The target was a response regulator from Hyphomicrobiales.

Target sequence: MAVFVIEDDEAVRDALVILLSQFGHQVSGYPDAESFLTDVLPGEDDVVLIDLGLPGLPGNQLLRWLNALAAPPRVVVISGQSQSAILDAMRDFSAVPVLRKPLTVGSLSAVL

Starting minibinder sequence: MKKEKFSKEEKQELKDFEEKWGEKYKGKNPKRKISKKEAKELIKELRKKFPNNPKIGVFIDFLAENMPYFTIEEVLKMMKKYFKNLMQ

Predicted starting complex, target first:
Amino acid sequence: MAVFVIEDDEAVRDALVILLSQFGHQVSGYPDAESFLTDVLPGEDDVVLIDLGLPGLPGNQLLRWLNALAAPPRVVVISGQSQSAILDAMRDFSAVPVLRKPLTVGSLSAVL
Amino acid sequence: MKKEKFSKEEKQELKDFEEKWGEKYKGKNPKRKISKKEAKELIKELRKKFPNNPKIGVFIDFLAENMPYFTIEEVLKMMKKYFKNLMQ
């Protein structure tokens, strides 16, 4: 029942936390995958929004870890990258929603 | 739904393992990246202690693939959190 936002851009991260909290979710933001992984093990009822362009551990590696858990959370990927870069990064993953930046209220509400 | 259960002995082994590895790095620079040798040693000991535990295998695989991204402190914190979840 929690939403986790993994985004290195502080302004984008803070805006997402505020917006998703206004939707009524319990929301936590992290600047990188490492800080998230050391703080939280998300459960089946949780949602994780992952920016592909993370510093350190790449976002698609975080996605791989989450999918390998016994009770994986829902994952939504966020990207400002080109469509070809997204396709390369997401090659091994099917059925994971991808939201292209810039994000809108409509696109966020549709995946939640 | 049948929940996978750790025996009392297995839970104690997880706690002992975590404590041993925490003590090994006490007083060392925990914010430096874990070395390849250190990660291989941790993985070897995990496989030896928990040879047929697929949930420990998930952690082993992740660490083997991604060790360059993590400090010693980060590896120990992730391990502690993951083991605590397994023991619930």

All structures and outcomes here come from computed models of the complex, and none was measured.

## Step 1: Y69L

Binder Y69, in helix 3, lay against target loop residues G56, L57 and P58. Changing it to leucine was computed to be strongly unfavorable. The variant could not be placed reliably on the target. A broad, flat ring probably covered the glycine and proline better than a shorter, branched side chain could.

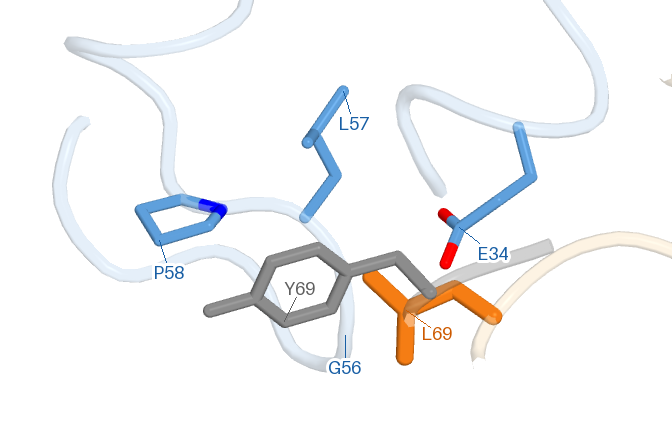
Y69L, with the old side chain in gray, the new one in orange and target E34, G56, L57 and P58 in blue. The close-ups each come from a single predicted structure, whose polar contacts are dashed; the text counts only contacts that most of the models share.

## Step 2: E65L

Binder E65, in helix 3, formed a hydrogen bond to target Q61 and a salt bridge with target R64. The leucine variant was predicted to bind far more weakly than the parent. Its position on the target was uncertain. Leucine can make neither polar interaction, which was the likely cost.

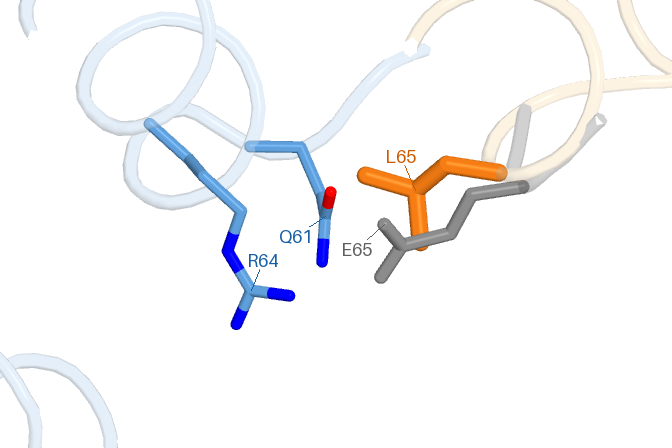
E65L laid onto the parent's pose, beside target Q61 and R64.

## Step 3: N85K

Binder N85, late in helix 4, touched target L41. With lysine there, predicted binding was about the same, and the parent was kept. K85 still met L41, while binder K81 lost its contact with that residue. Both polar side chains apparently served about equally well.

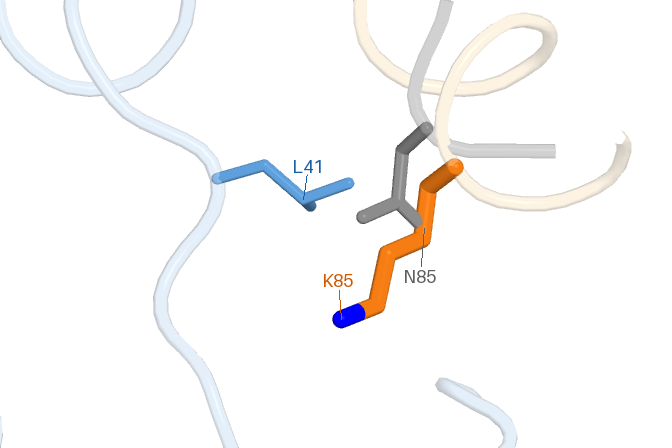
N85K next to target L41.

## Step 4: F62H

Binder F62, in helix 3, sat against the hydrophobic target residues L37, L57 and W65. The histidine variant was expected to be a much weaker binder. No dependable model of the complex emerged. Histidine kept a ring, but probably one too small and polar for this patch.

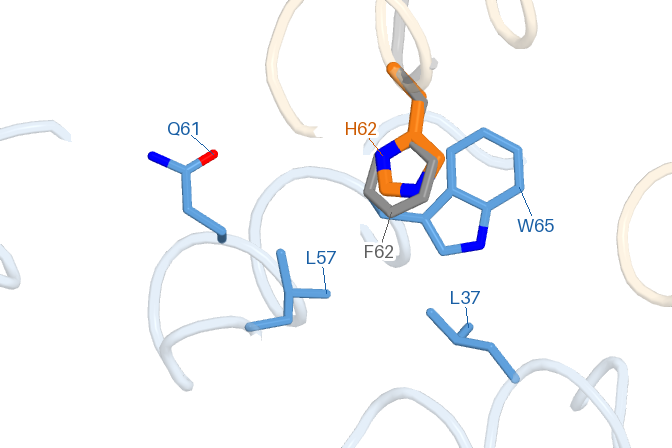
F62H among target L37, L57, Q61 and W65.

## Step 5: K55Q

Binder K55, in helix 3, only grazed target A70. The change to glutamine was computed to be favorable, and the variant became the parent. Q55 made similarly faint contact with A70, so the contacts did not explain the gain. Removing a positive charge from a lysine-rich binder may have helped.

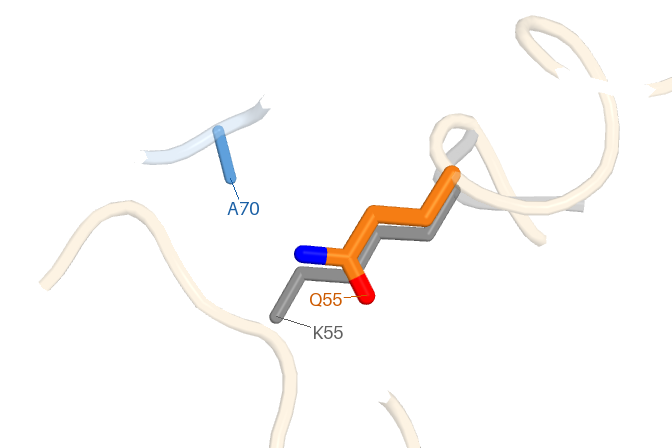
K55Q near target A70.

## Step 6: N66T

Binder N66, in helix 3, rested on target L57 and hydrogen-bonded to target Q61. With threonine, the design was predicted to bind more weakly than the parent.

T66 kept the L57 contact, but neither it nor binder E65 bonded to Q61. Binder F70 also lost target L57, and target E34 lost binder E74 while gaining binder Y69. Threonine branches close to the backbone and is not well suited to helices, so it may have shifted the surrounding packing.

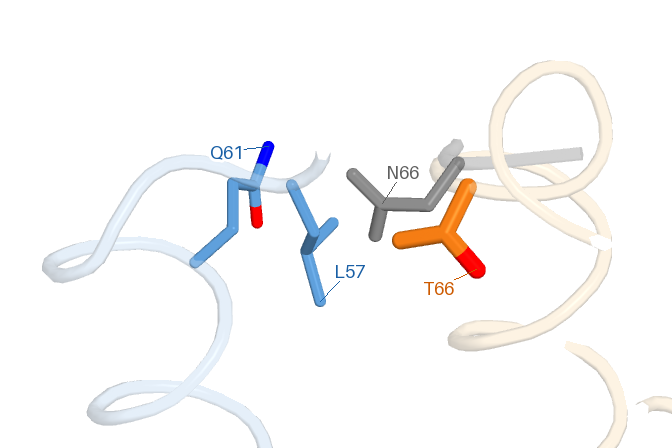
N66T beside target L57 and Q61.

## Step 7: F62Y

This change added a hydroxyl to binder F62, the ring that contacted target L37, L57 and W65. It was computed to be highly unfavorable. The prediction gave no trustworthy binding arrangement. The hydroxyl may have been crowded or buried without a partner, which would fit with histidine in suggesting a site intolerant of polar groups.

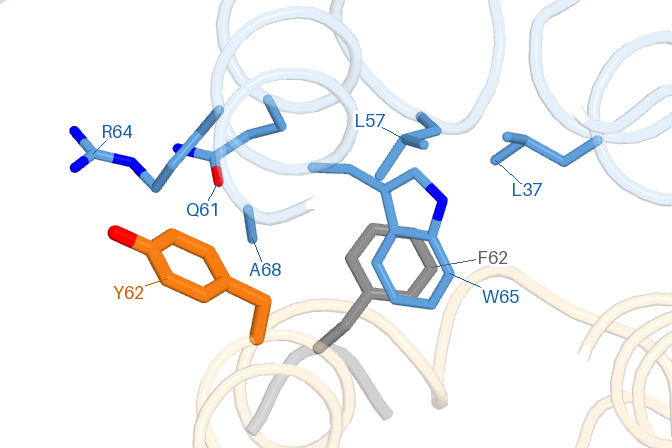
F62Y with target L37, L57, Q61, R64, W65 and A68.

## Step 8: M78R

Binder M78, in helix 4, leaned on target L37 and T38. The arginine variant was expected to be a far weaker binder than the parent. Its placement was too uncertain to assign contacts. Methionine is flexible and nonpolar, and arginine probably forced a charge into a spot shielded from water.

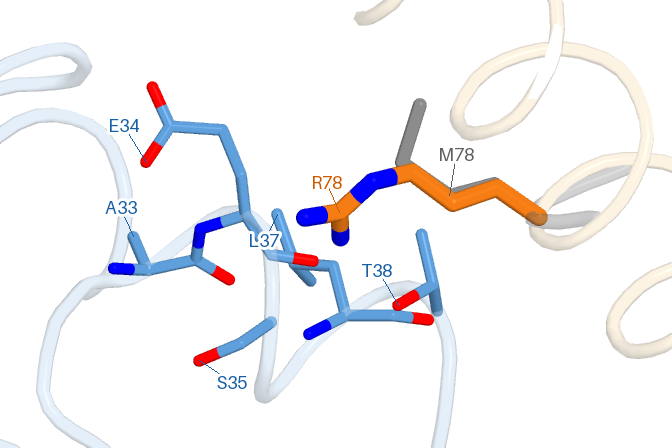
M78R laid onto the parent's pose, with target A33, E34, S35, L37 and T38.

## Step 9: E65L

In the parent carrying K55Q, binder E65 hydrogen-bonded to target Q61 but showed no salt bridge with target R64. Leucine at this position was computed to be very unfavorable. The modelled complex was again unreliable. Since this parent already lacked the salt bridge, losing the Q61 bond was the likelier common cause.

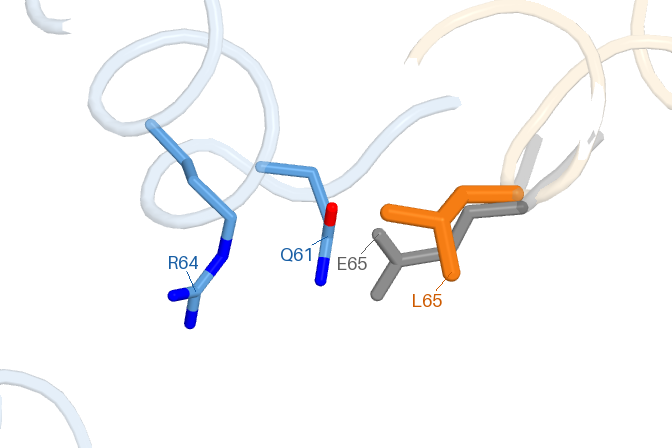
E65L superimposed on the parent's pose, near target Q61 and R64.

## Step 10: Y69G

This change removed the side chain of binder Y69, which covered target G56, L57 and P58. The variant was predicted to bind much more weakly. It had no well-defined position on the target. Glycine may have loosened helix 3, but the similar result with helix-friendly leucine pointed to loss of the tyrosine side chain itself.

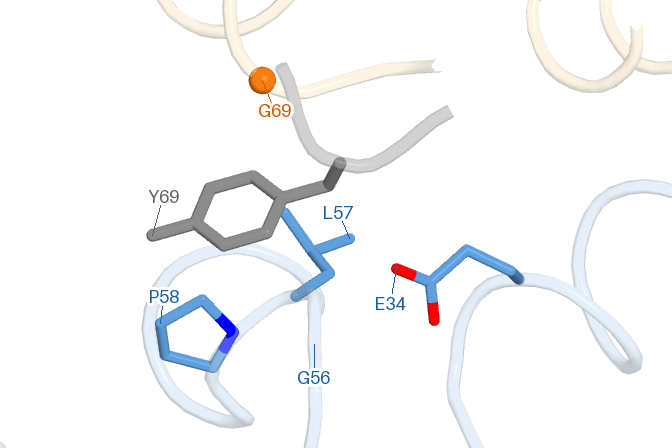
Y69G opposite target E34, G56, L57 and P58.

## Step 11: K81V

Binder K81, in helix 4, lay along target D39, V40 and L41 and hydrogen-bonded to the D39 backbone. The valine variant was predicted to bind more tightly, and K81V was carried forward with K55Q.

V81 touched the same three residues and added target T38. The backbone bond was gone, as was the bond from binder N66 to target Q61, so neither appeared essential. A compact nonpolar side chain probably suited V40 and L41 better than a long, charged one.

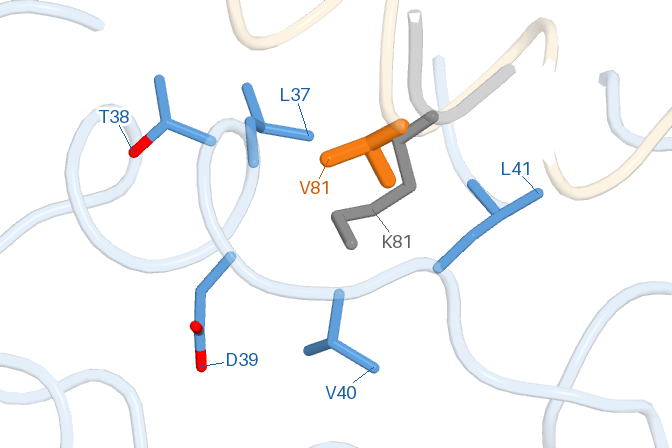
K81V alongside target L37, T38, D39, V40 and L41.

## Step 12: E65L

With K55Q + K81V in the parent, binder E65 still hydrogen-bonded to target Q61. The leucine variant was expected to be a much weaker binder. L65 only brushed target Q61 and R64, and binder F59 lost contact with target W65. Leucine seemed to give up the polar link without supplying useful packing in exchange.

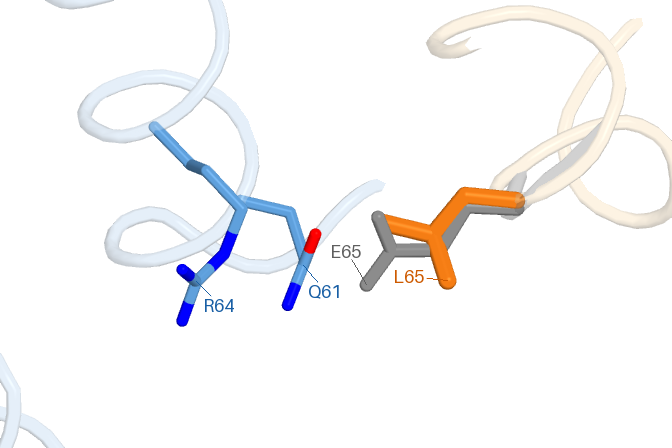
E65L facing target Q61 and R64.

## Step 13: F62V

Binder F62, still seated on target L37, L57 and W65, was changed to valine. The result was computed to be strongly unfavorable. No reliable bound arrangement was found. Valine is nonpolar but probably too short to span the three residues, suggesting that size and shape mattered as well as hydrophobicity.

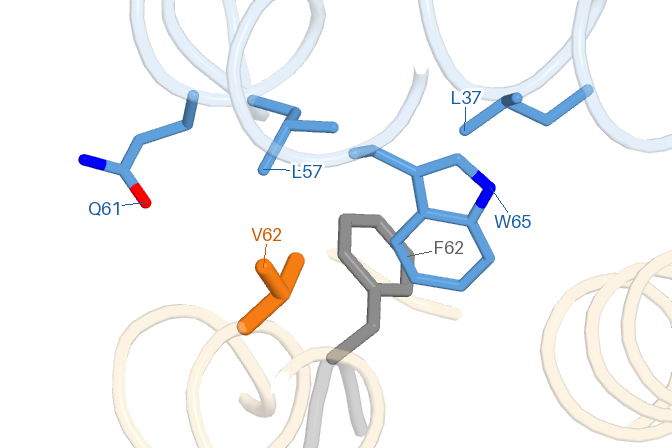
F62V with target L37, L57, Q61 and W65.

## Step 14: N53S

Binder N53, in the loop before helix 3, had no consistent contact with the target. The serine variant was expected to be a stronger binder and became the parent.

S53 also made no lasting contact. Elsewhere, binder Q55 settled against target A70, and binder V81 lost target T38. The effect was presumably indirect, perhaps through an adjustment at the start of helix 3.

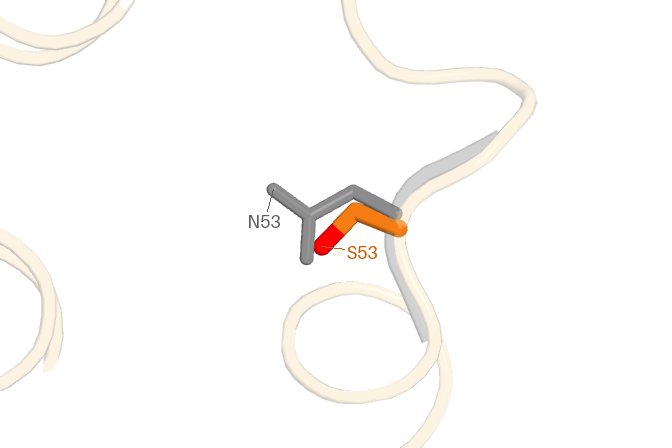
N53S, with no target residue close enough to be drawn.

## Step 15: E45D

Binder E45, in helix 2, did not steadily engage the target. Shortening it to aspartate was computed to be roughly neutral, and the parent was retained. D45 stayed off the interface, although binder V81 regained target T38. Keeping the same charge away from the target probably altered little.

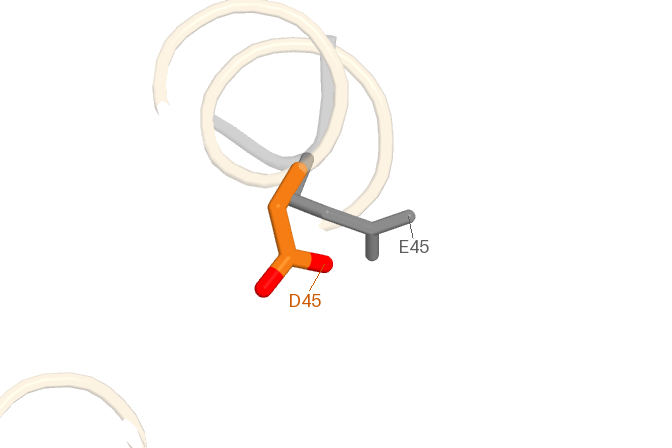
E45D, with no target residue near enough to show.

## Step 16: E74I

Binder E74, in helix 4, contacted target E34 and T38. The isoleucine variant was predicted to bind about as tightly as the parent and was not carried forward.

I74 touched the same pair. Binder N66 gained contact with target Q61 and binder V81 with target T38, while binder F70 lost target L37 and binder M78 lost target T38. These shifts may have offset one another, and the charge at position 74 appeared dispensable.

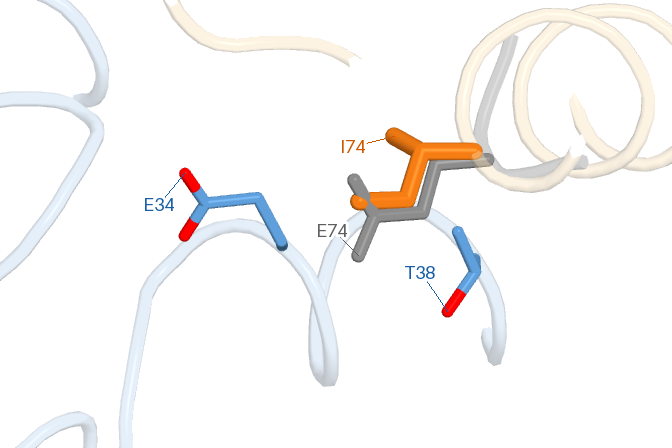
E74I beside target E34 and T38.

## Final design

The best design carried N53S + K55Q + K81V. It was predicted to bind far more tightly than the start, and its interface was modelled with confidence.

Final sequence: MKKEKFSKEEKQELKDFEEKWGEKYKGKNPKRKISKKEAKELIKELRKKFPNSPQIGVFIDFLAENMPYFTIEEVLKMMKVYFKNLMQ

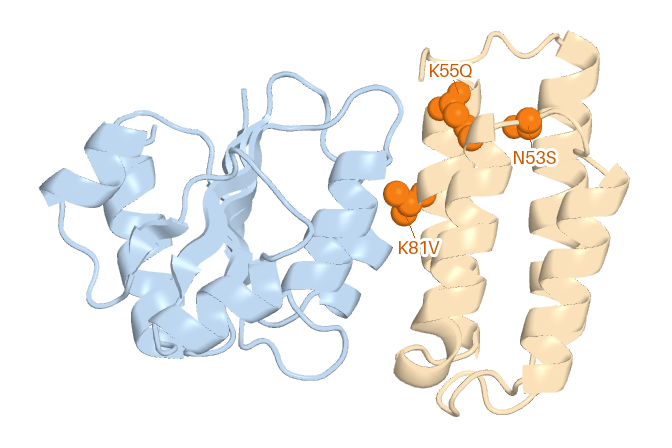
The whole final complex, with the target in pale blue, the binder in pale orange and the side chains changed by N53S + K55Q + K81V as orange spheres.

## What the predictions favored

Binder helices 3 and 4 carried most of the interface. The predictions favored phenylalanine at 62 against target L37, L57 and W65, tyrosine at 69 over target G56, L57 and P58, and methionine at 78 against target L37 and T38. Beside this largely nonpolar center, they favored glutamate at 65 to hydrogen-bond with target Q61, and asparagine over threonine at 66. Binder V58, F70, K77 and Y82 also contacted the target but were never varied.

Predicted binding improved with a compact hydrophobic valine at 81 against target V40 and L41, a neutral glutamine at 55 near target A70, and serine at 53 in the preceding loop. Positions 45, 74 and 85 each tolerated the one alternative tried. The predictions argued against a smaller or more polar residue at 62, removing the ring at 69, a charged arginine at 78, and trading the polar group at 65 for leucine.